Scientist: How can a nanobody hold on to a surface where nonpolar side chains on strands lie among polar loops? Covering the former is favorable, but the latter give up water and need new hydrogen-bond partners. The target is the glutamine amidotransferase type-1 domain of human mitochondrial carbamoyl-phosphate synthase.

Its sequence is: KVVAVDCGIKNNVIRLLVKRGAEVHLVPWNHDFTKMEYDGILIAGGPGNPALAEPLIQNVRKILESDRKEPLFGISTGNLITGLAAGAKTYKMSMANRGQNQPVLNITNKQAFITAQNHGYALDNTLPAGWKPLFVNVNDQTNEGIMHESKPFFAVQFHPEVTPGPIDTEYLFDSFFSLIKKGKAT

The starting nanobody is: QWQLVESGGGLVQAGGSLRLSCTASGFTIDGMLLGWYRQTAGNEREWVAAIYDADSILYADSVKGRFTISRDNAKNTVYLQMNSLKPEDTAVYYCAALDLGGRNRRRLTSYWGQGTPVTVSS

A model of the two together, with the target as the first chain:
Amino acid sequence: KVVAVDCGIKNNVIRLLVKRGAEVHLVPWNHDFTKMEYDGILIAGGPGNPALAEPLIQNVRKILESDRKEPLFGISTGNLITGLAAGAKTYKMSMANRGQNQPVLNITNKQAFITAQNHGYALDNTLPAGWKPLFVNVNDQTNEGIMHESKPFFAVQFHPEVTPGPIDTEYLFDSFFSLIKKGKAT
Amino acid sequence: QWQLVESGGGLVQAGGSLRLSCTASGFTIDGMLLGWYRQTAGNEREWVAAIYDADSILYADSVKGRFTISRDNAKNTVYLQMNSLKPEDTAVYYCAALDLGGRNRRRLTSYWGQGTPVTVSS
């Protein structure tokens, strides 16, 4: 059971969740999902200024600050919302990252990918306590993902449901499901 | 006091080759993501190539198959071998180093060089 928070979610994100066996419960961005029961939560959206989605930021903050252990996966706008909810800052980029040729590096395993991106805002390079960068844009050195040090919360700024390069990033959905399975086993 | 210094630029005819070098002082490049960038007059700086290690190398489409990035941590130097040069490769070339998670995992720190000009004549 996966709650998908719709901030402009792409249909292929839903397809990738269903393909992996999820019962997807799609909710509007301003829905109070903090009281829902779920095995995992995904926050996905398109371009725009994430600071304008204050109800969503507050609801995500409640999840981040609670005792809840269910995995959280943010995509694109979801990276910005999760970061804001964690206490990070965003800024408007002088040059937006829009295109299918954006090189990123996974900081934890050093694997590189060509990604599709469509965002005009980015998270600040300094993250709050408990959080660390997960991906970086090789082109302009902007944040492309975050992860919590100990909780199963992570997010990416690019669109992992799109494969513009030779190596896809769909494994991130497998990582999300692996964390869900791990949480259910305990 | 840190410094990244590019060298090896100059004038070359189309079809020719150049090898750029970038040497760091004041910090070690070991463990960092290294890259080359270029800028033509009146345009935005564009990414050319990046290297973390032998398994983590990326190239922009416009140079793939013609340029090779490499690093020598013992010499604290990153290289860009540029073959089959074209007039559109004319630019000022910059190297950069990005510290991915040294002492402060929560922050990424970047270092930039001052640039070396490359002119490819037809």

Colleague: All the structures and outcomes here are a model's predictions, plausible but unconfirmed by measurement. Numbering runs sequentially along each chain and follows no antibody scheme. Each design is compared with its parent, the best design so far.

Scientist: What happens with the binder substitutions Leu33→Gln in CDR1 and Tyr52→Asp in CDR2?

Colleague: That design is predicted to bind more weakly, so the start remains the parent. Neither can be placed reliably on the target, which leaves no contacts to explain the difference.

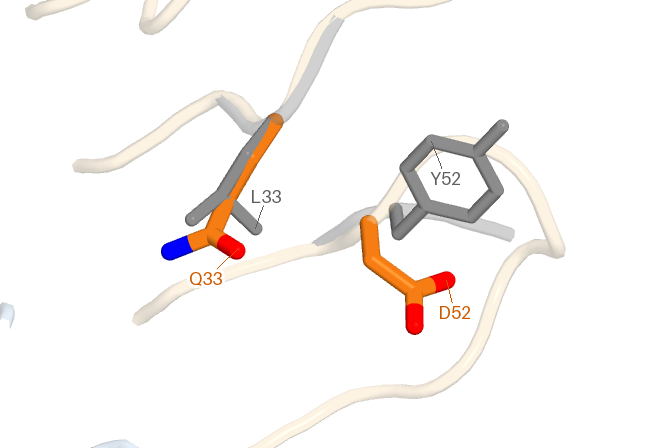
Leu33→Gln and Tyr52→Asp, with the old binder laid onto the new pose, old side chains gray and new ones orange; target residues, blue in close-ups, are too distant to appear. Here and below, any dashes link polar atoms that lie close in one sampled model; the discussion ignores those that don't recur across predictions.

Scientist: And Ser56→Thr with Leu58→Met, both in CDR2?

Colleague: A predicted gain, and both carry forward. A defined pose emerges, in which Thr56 hydrogen-bonds to the backbone of target Lys110 and Met58 rests against target Ala112 and Val138. Flexible, nonpolar methionine plausibly suits that patch, though the credit belongs to the pair.

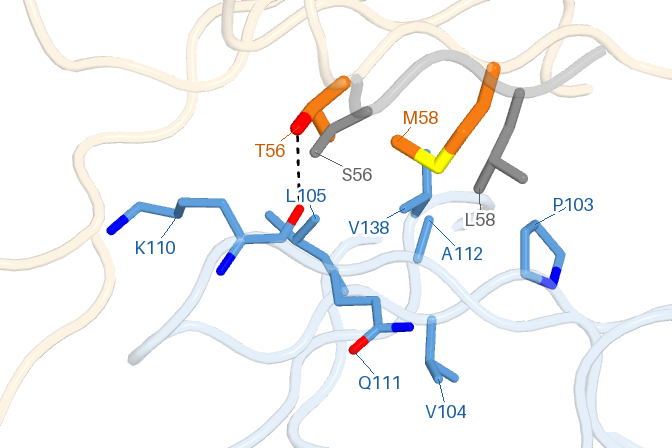
Ser56→Thr and Leu58→Met, with target residues including Pro103, Lys110, Ala112 and Val138.

Scientist: What about Leu98→Tyr and Leu108→Asp in CDR3?

Colleague: They are predicted to destabilize the complex greatly, leaving no dependable pose. In the parent, Leu98 touches target Val136 and Gln141, while Leu108 lies among target Ile107, Asn125, Pro133 and Val136. Burying a charge there is probably costly, and tyrosine may be too bulky.

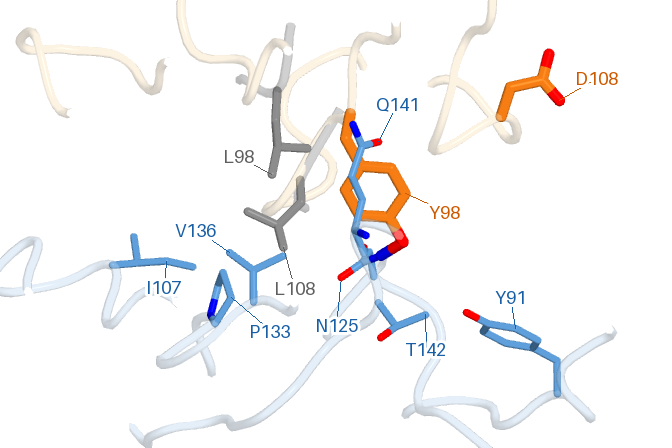
Leu98→Tyr and Leu108→Asp, with target residues including Ile107, Pro133, Val136 and Gln141.

Scientist: How does Tyr52→Glu fare alone?

Colleague: It brings a large predicted loss, and the binder's placement becomes uncertain. Tyr52 lies against target Lys110. Glutamate might look like a natural partner for lysine, but the contact apparently depends more on side-chain packing than on opposite charges.

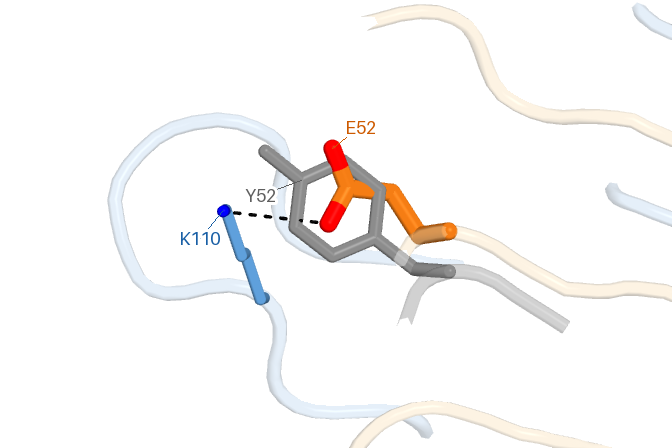
Tyr52→Glu, with target Lys110.

Scientist: Suppose Tyr52→Leu comes with Leu108→Ile?

Colleague: Probably a predicted loss, so the parent stays. Leu52 keeps target Lys110 and adds Leu105, but binder Leu100 loses that lysine. Ile108 retains the backbone hydrogen bond to target Asn125 while letting go of Ile107. New CDR3 contacts with target Pro133 and Thr126 seem not to compensate.

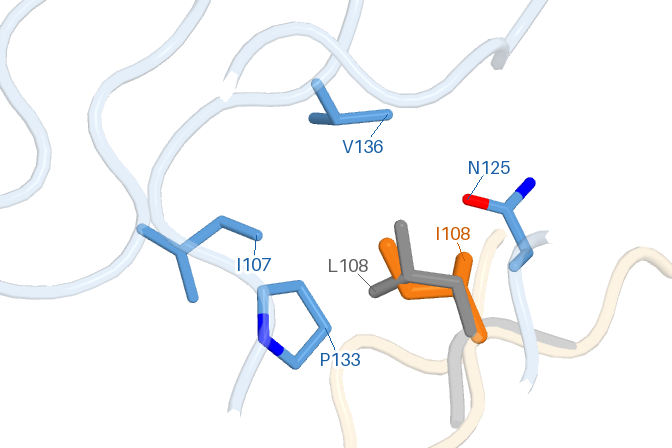
Leu108→Ile, with target Ile107, Asn125, Pro133 and Val136.

Scientist: What do Thr56→Tyr and, in CDR3, Ser110→Thr do?

Colleague: The design is predicted to bind far more weakly, with no trustworthy pose. In the parent, Thr56 hydrogen-bonds to the backbone of target Lys110, and binder Ser110 to target Gln141. Tyrosine may hold its hydroxyl too far out to replace threonine's, but this pair alone cannot assign blame.

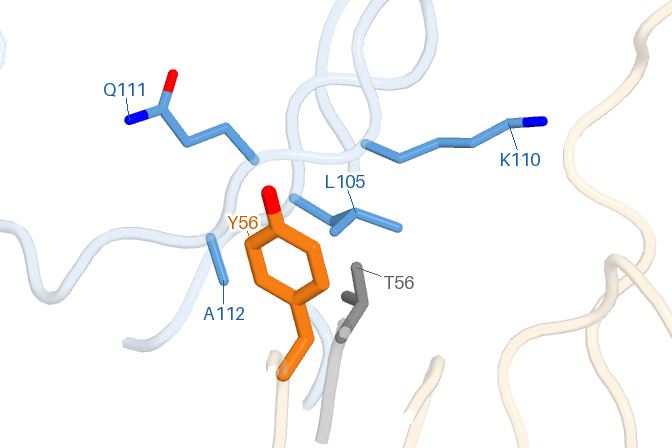
Thr56→Tyr, with target Leu105, Lys110, Gln111 and Ala112.

Scientist: And Arg107→Gln in the binder's CDR3?

Colleague: Predicted binding is essentially unchanged, and arginine stays. Arg107 only grazes target Asn125, Thr126 and Pro133. Glutamine settles against Thr126, while binder Arg106 loses target Ala129, which looks like an even trade.

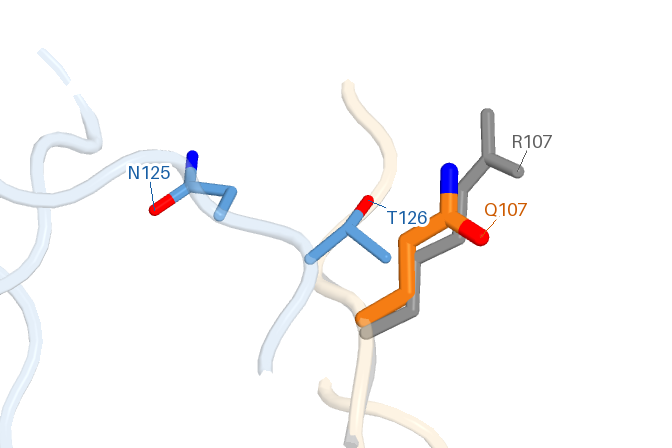
Arg107→Gln, with target Asn125 and Thr126.

Scientist: What does Ser110→Thr do by itself?

Colleague: It is predicted to stabilize the complex greatly, and it joins the parent. Serine's hydrogen bond to target Gln141 gives way to packing by threonine, and binder framework Tyr37 now hydrogen-bonds to that glutamine. Binder Arg107 also gains target Thr126, although Leu98 loses target Gln141 and Leu108 loses target Ile107. The added methyl group may help seat Gln141 beside Tyr37. This also points to Tyr56 as the trouble in the earlier pair.

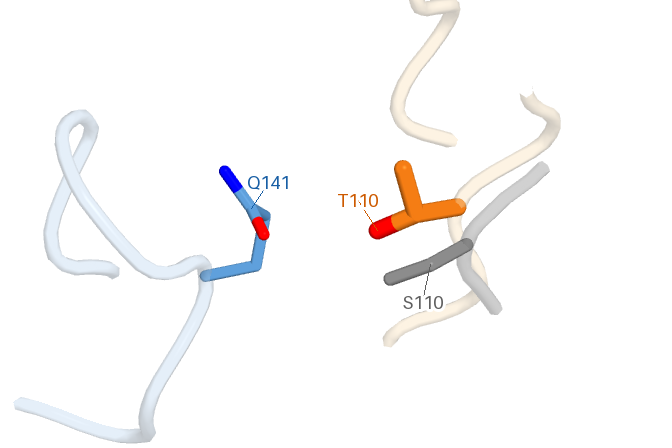
Ser110→Thr, with target Gln141.

Scientist: How about Arg105→Gln with Arg106→Met in CDR3?

Colleague: The pair is predicted to bind more weakly. Gln105 removes a positive charge near target Lys132 but finds no lasting partner. Met106 keeps the backbone-to-backbone bond with target Leu127, yet lacks arginine's additional hydrogen bond there, and exchanges target Pro128 and Ala129 for Trp131 and Lys132. Binder Thr110 also leaves target Gln141. Those losses may outweigh any relief from repulsion.

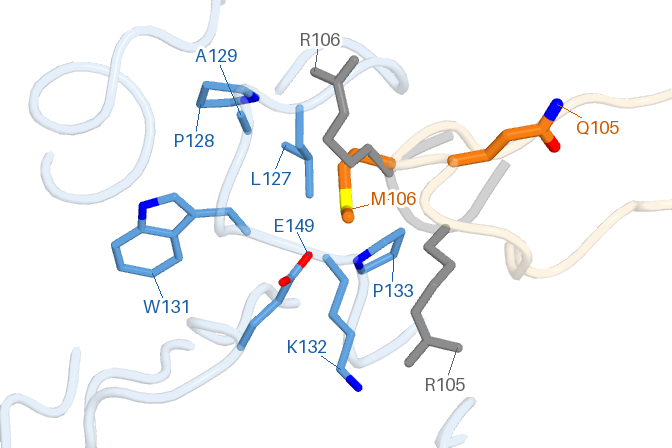
Arg105→Gln and Arg106→Met, with target residues including Leu127, Trp131 and Lys132.

Scientist: What about Leu108→Ile on its own?

Colleague: A predicted loss. Isoleucine keeps target Pro133 and Val136 and reaches Ile107, but loses target Asn125, backbone hydrogen bond included. Other CDR3 contacts loosen, despite new framework bonds to target Ser94 and Asn139. Branching next to the backbone may suit this loop poorly, although the earlier Ile108 design keeps the Asn125 bond, so isoleucine does not forbid it.

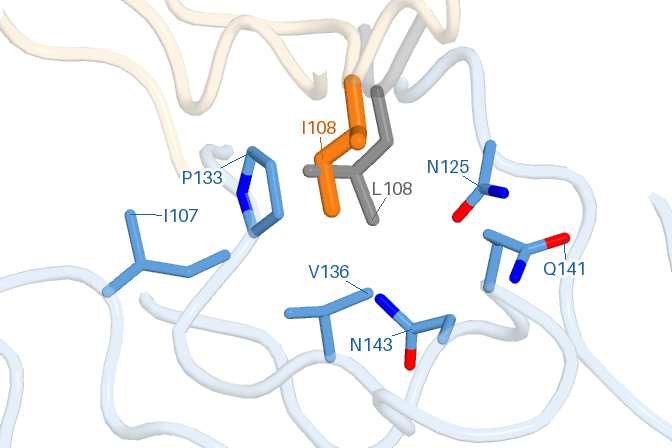
Leu108→Ile, with target residues including Ile107, Asn125, Pro133 and Val136.

Scientist: And the same exchange elsewhere, Leu98→Ile?

Colleague: Predicted binding holds about level, so the parent keeps leucine. The side chain switches from target Val136 to Gln141. Meanwhile binder Tyr37 gains target Asn139, and Arg107 replaces packing with a hydrogen bond at target Thr126. Either aliphatic shape seems acceptable here.

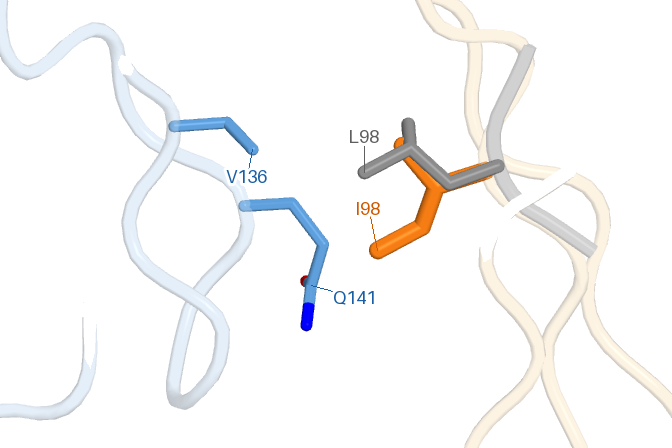
Leu98→Ile, with target Val136 and Gln141.

Scientist: What follows from Met58→Arg?

Colleague: The complex is predicted to be strongly destabilized, and its arrangement becomes unclear. Met58 covers target Ala112 and Val138, whose nonpolar side chains presumably offer a charged group nothing in return for shedding water.

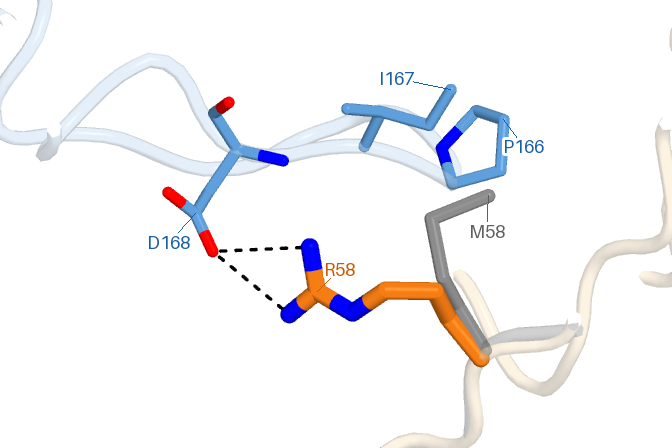
Met58→Arg, with the old binder laid onto the new pose and target Pro166, Ile167 and Asp168 drawn.

Scientist: How do Tyr52→Ser and Leu108→Pro fare?

Colleague: They give a large predicted loss, without a credible pose. Serine is probably too small to replace the ring against target Lys110. Proline lacks an amide hydrogen and restricts the backbone, so it could disrupt both Leu108's bond to target Asn125 and its fit against Pro133 and Val136. Either substitution could be responsible.

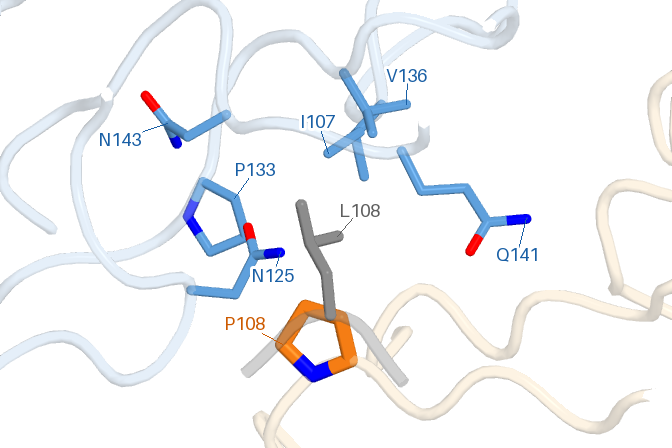
Leu108→Pro, with target residues including Asn125, Pro133 and Val136.

Scientist: And Leu33→Trp with Arg106→Glu?

Colleague: This design is predicted to bind much more weakly and cannot be positioned with confidence. Leu33 meets target Leu105, where tryptophan may be too large. Arg106 lies along target Leu127, Pro128 and Ala129, and glutamate's side chain cannot donate arginine's hydrogen bond to the Leu127 backbone. The two effects remain entangled.

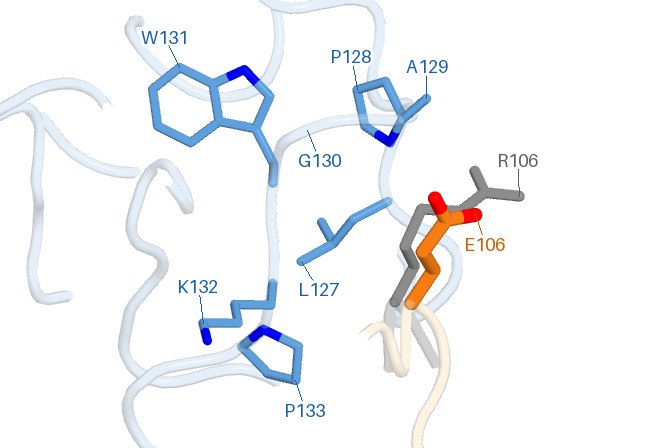
Arg106→Glu, with the target segment from Leu127 to Pro133.

Scientist: What happens with Tyr52→Leu and Met58→Leu?

Colleague: They are predicted to destabilize the complex. Leu58 touches the same target residues as methionine, and Leu52 again keeps target Lys110 and adds Leu105, so the direct contacts explain little. Elsewhere, Leu108 gains target Ile107, but Thr110 loses target Gln141 and Leu100 loses target Lys110. That last change occurs in both Leu52 designs, hinting that tyrosine helps organize the binder around the lysine.

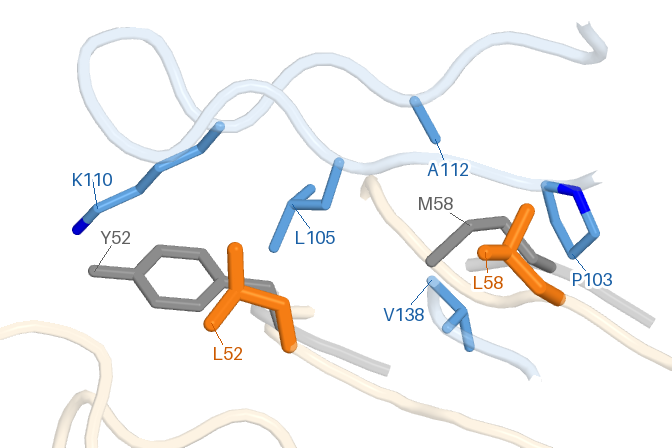
Tyr52→Leu and Met58→Leu, with target Pro103, Leu105, Lys110, Ala112 and Val138.

Scientist: What about Leu98→Ile with Arg105→Pro?

Colleague: The design is predicted to bind more tightly and becomes the parent. Ile98 again moves from target Val136 to Gln141, while Pro105 removes the charge near target Lys132 and only brushes Asp124 and Asn125. The pose shifts: binder Leu33 gains target Val138, and Tyr37 and Trp47 gain contacts with target Asn139. In exchange, Met58 loses target Val138, Leu100 loses target Ile107, and Arg106 loses its backbone pairing with target Leu127. Since Ile98 alone is neutral, proline probably matters, perhaps by stiffening the loop and easing repulsion, though it may need Ile98 alongside it.

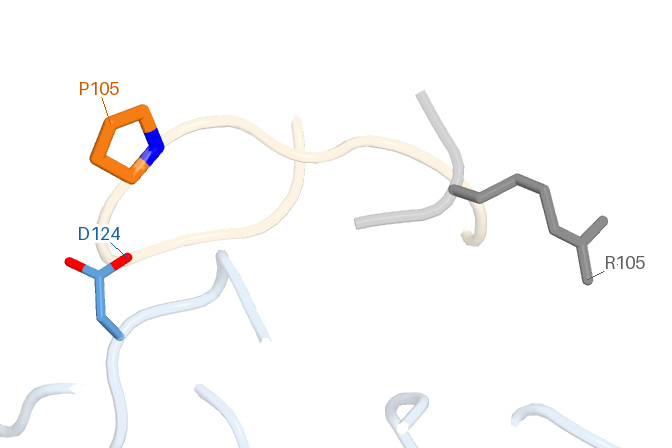
Arg105→Pro, with the old binder laid onto the new pose and target Asp124 drawn.

Scientist: And Asn104→Asp with Arg106→Asn in CDR3?

Colleague: There is no appreciable change in predicted binding, so neither is kept. Position 104 loses its backbone hydrogen bond to target Asn125. Position 106 leaves target Tyr91 and bonds instead to the backbone of target Leu127, Pro128 and Trp131. The pose moves again, restoring the Met58 and Leu100 contacts while giving up those just gained by Leu33, Tyr37 and Trp47. The two arrangements appear comparable.

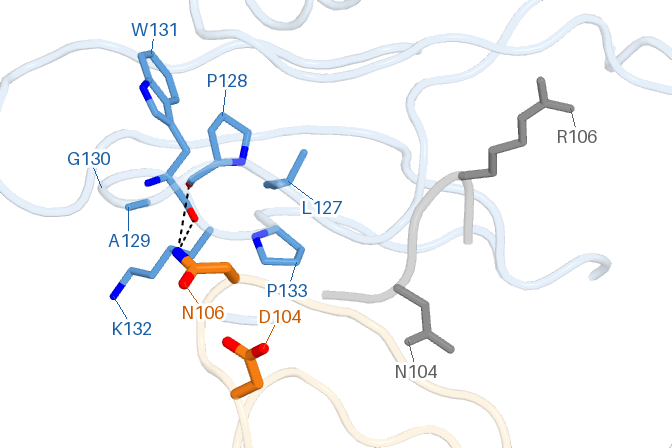
Asn104→Asp and Arg106→Asn, with the old binder laid onto the new pose and target Leu127 through Pro133 drawn.

Scientist: Which design comes out best overall?

Colleague: The one carrying Ser56→Thr, Leu58→Met, Leu98→Ile, Arg105→Pro and Ser110→Thr. It is predicted to bind far more tightly than the start, with moderate confidence in the modelled interface.

Its sequence is: QWQLVESGGGLVQAGGSLRLSCTASGFTIDGMLLGWYRQTAGNEREWVAAIYDADTIMYADSVKGRFTISRDNAKNTVYLQMNSLKPEDTAVYYCAAIDLGGRNPRRLTTYWGQGTPVTVSS

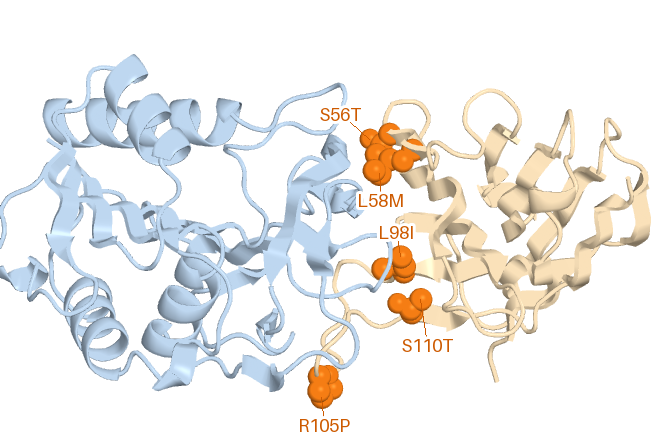
The whole complex, with the target pale blue, the binder pale orange and side chains that differ from the start as orange spheres.

Scientist: So what does this target want from a binder?

Colleague: The predictions favor nonpolar cover for its strands: binder Leu33 on target Leu105 and Val138, Met58 on target Pro103 and Ala112, and framework Trp47 across target Pro103, Ile114 and Val138. Around target Lys110, they favor aromatic Tyr52 and aliphatic Leu100 for packing, with compact Thr56 bonding to the backbone.

Among the polar loops, they favor surrounding target Gln141. Binder Thr110 and Ile98 press against it, while Tyr37 and the backbone of Leu108 supply hydrogen bonds. Threonine at 110 is the clearest single predicted gain. Position 108 prefers leucine, whereas 98 accepts leucine or isoleucine. Proline suits 105, at least beside Ile98, and the binder tolerates Gln107, or Asp104 with Asn106, in the parents where they appear.

The predictions argue against an acid at binder position 52, arginine at 58 and, probably, a bulky ring at 56. Paired substitutions also cast doubt on large aromatics at 33 and 98, glutamate at 106, and aspartate or proline at 108.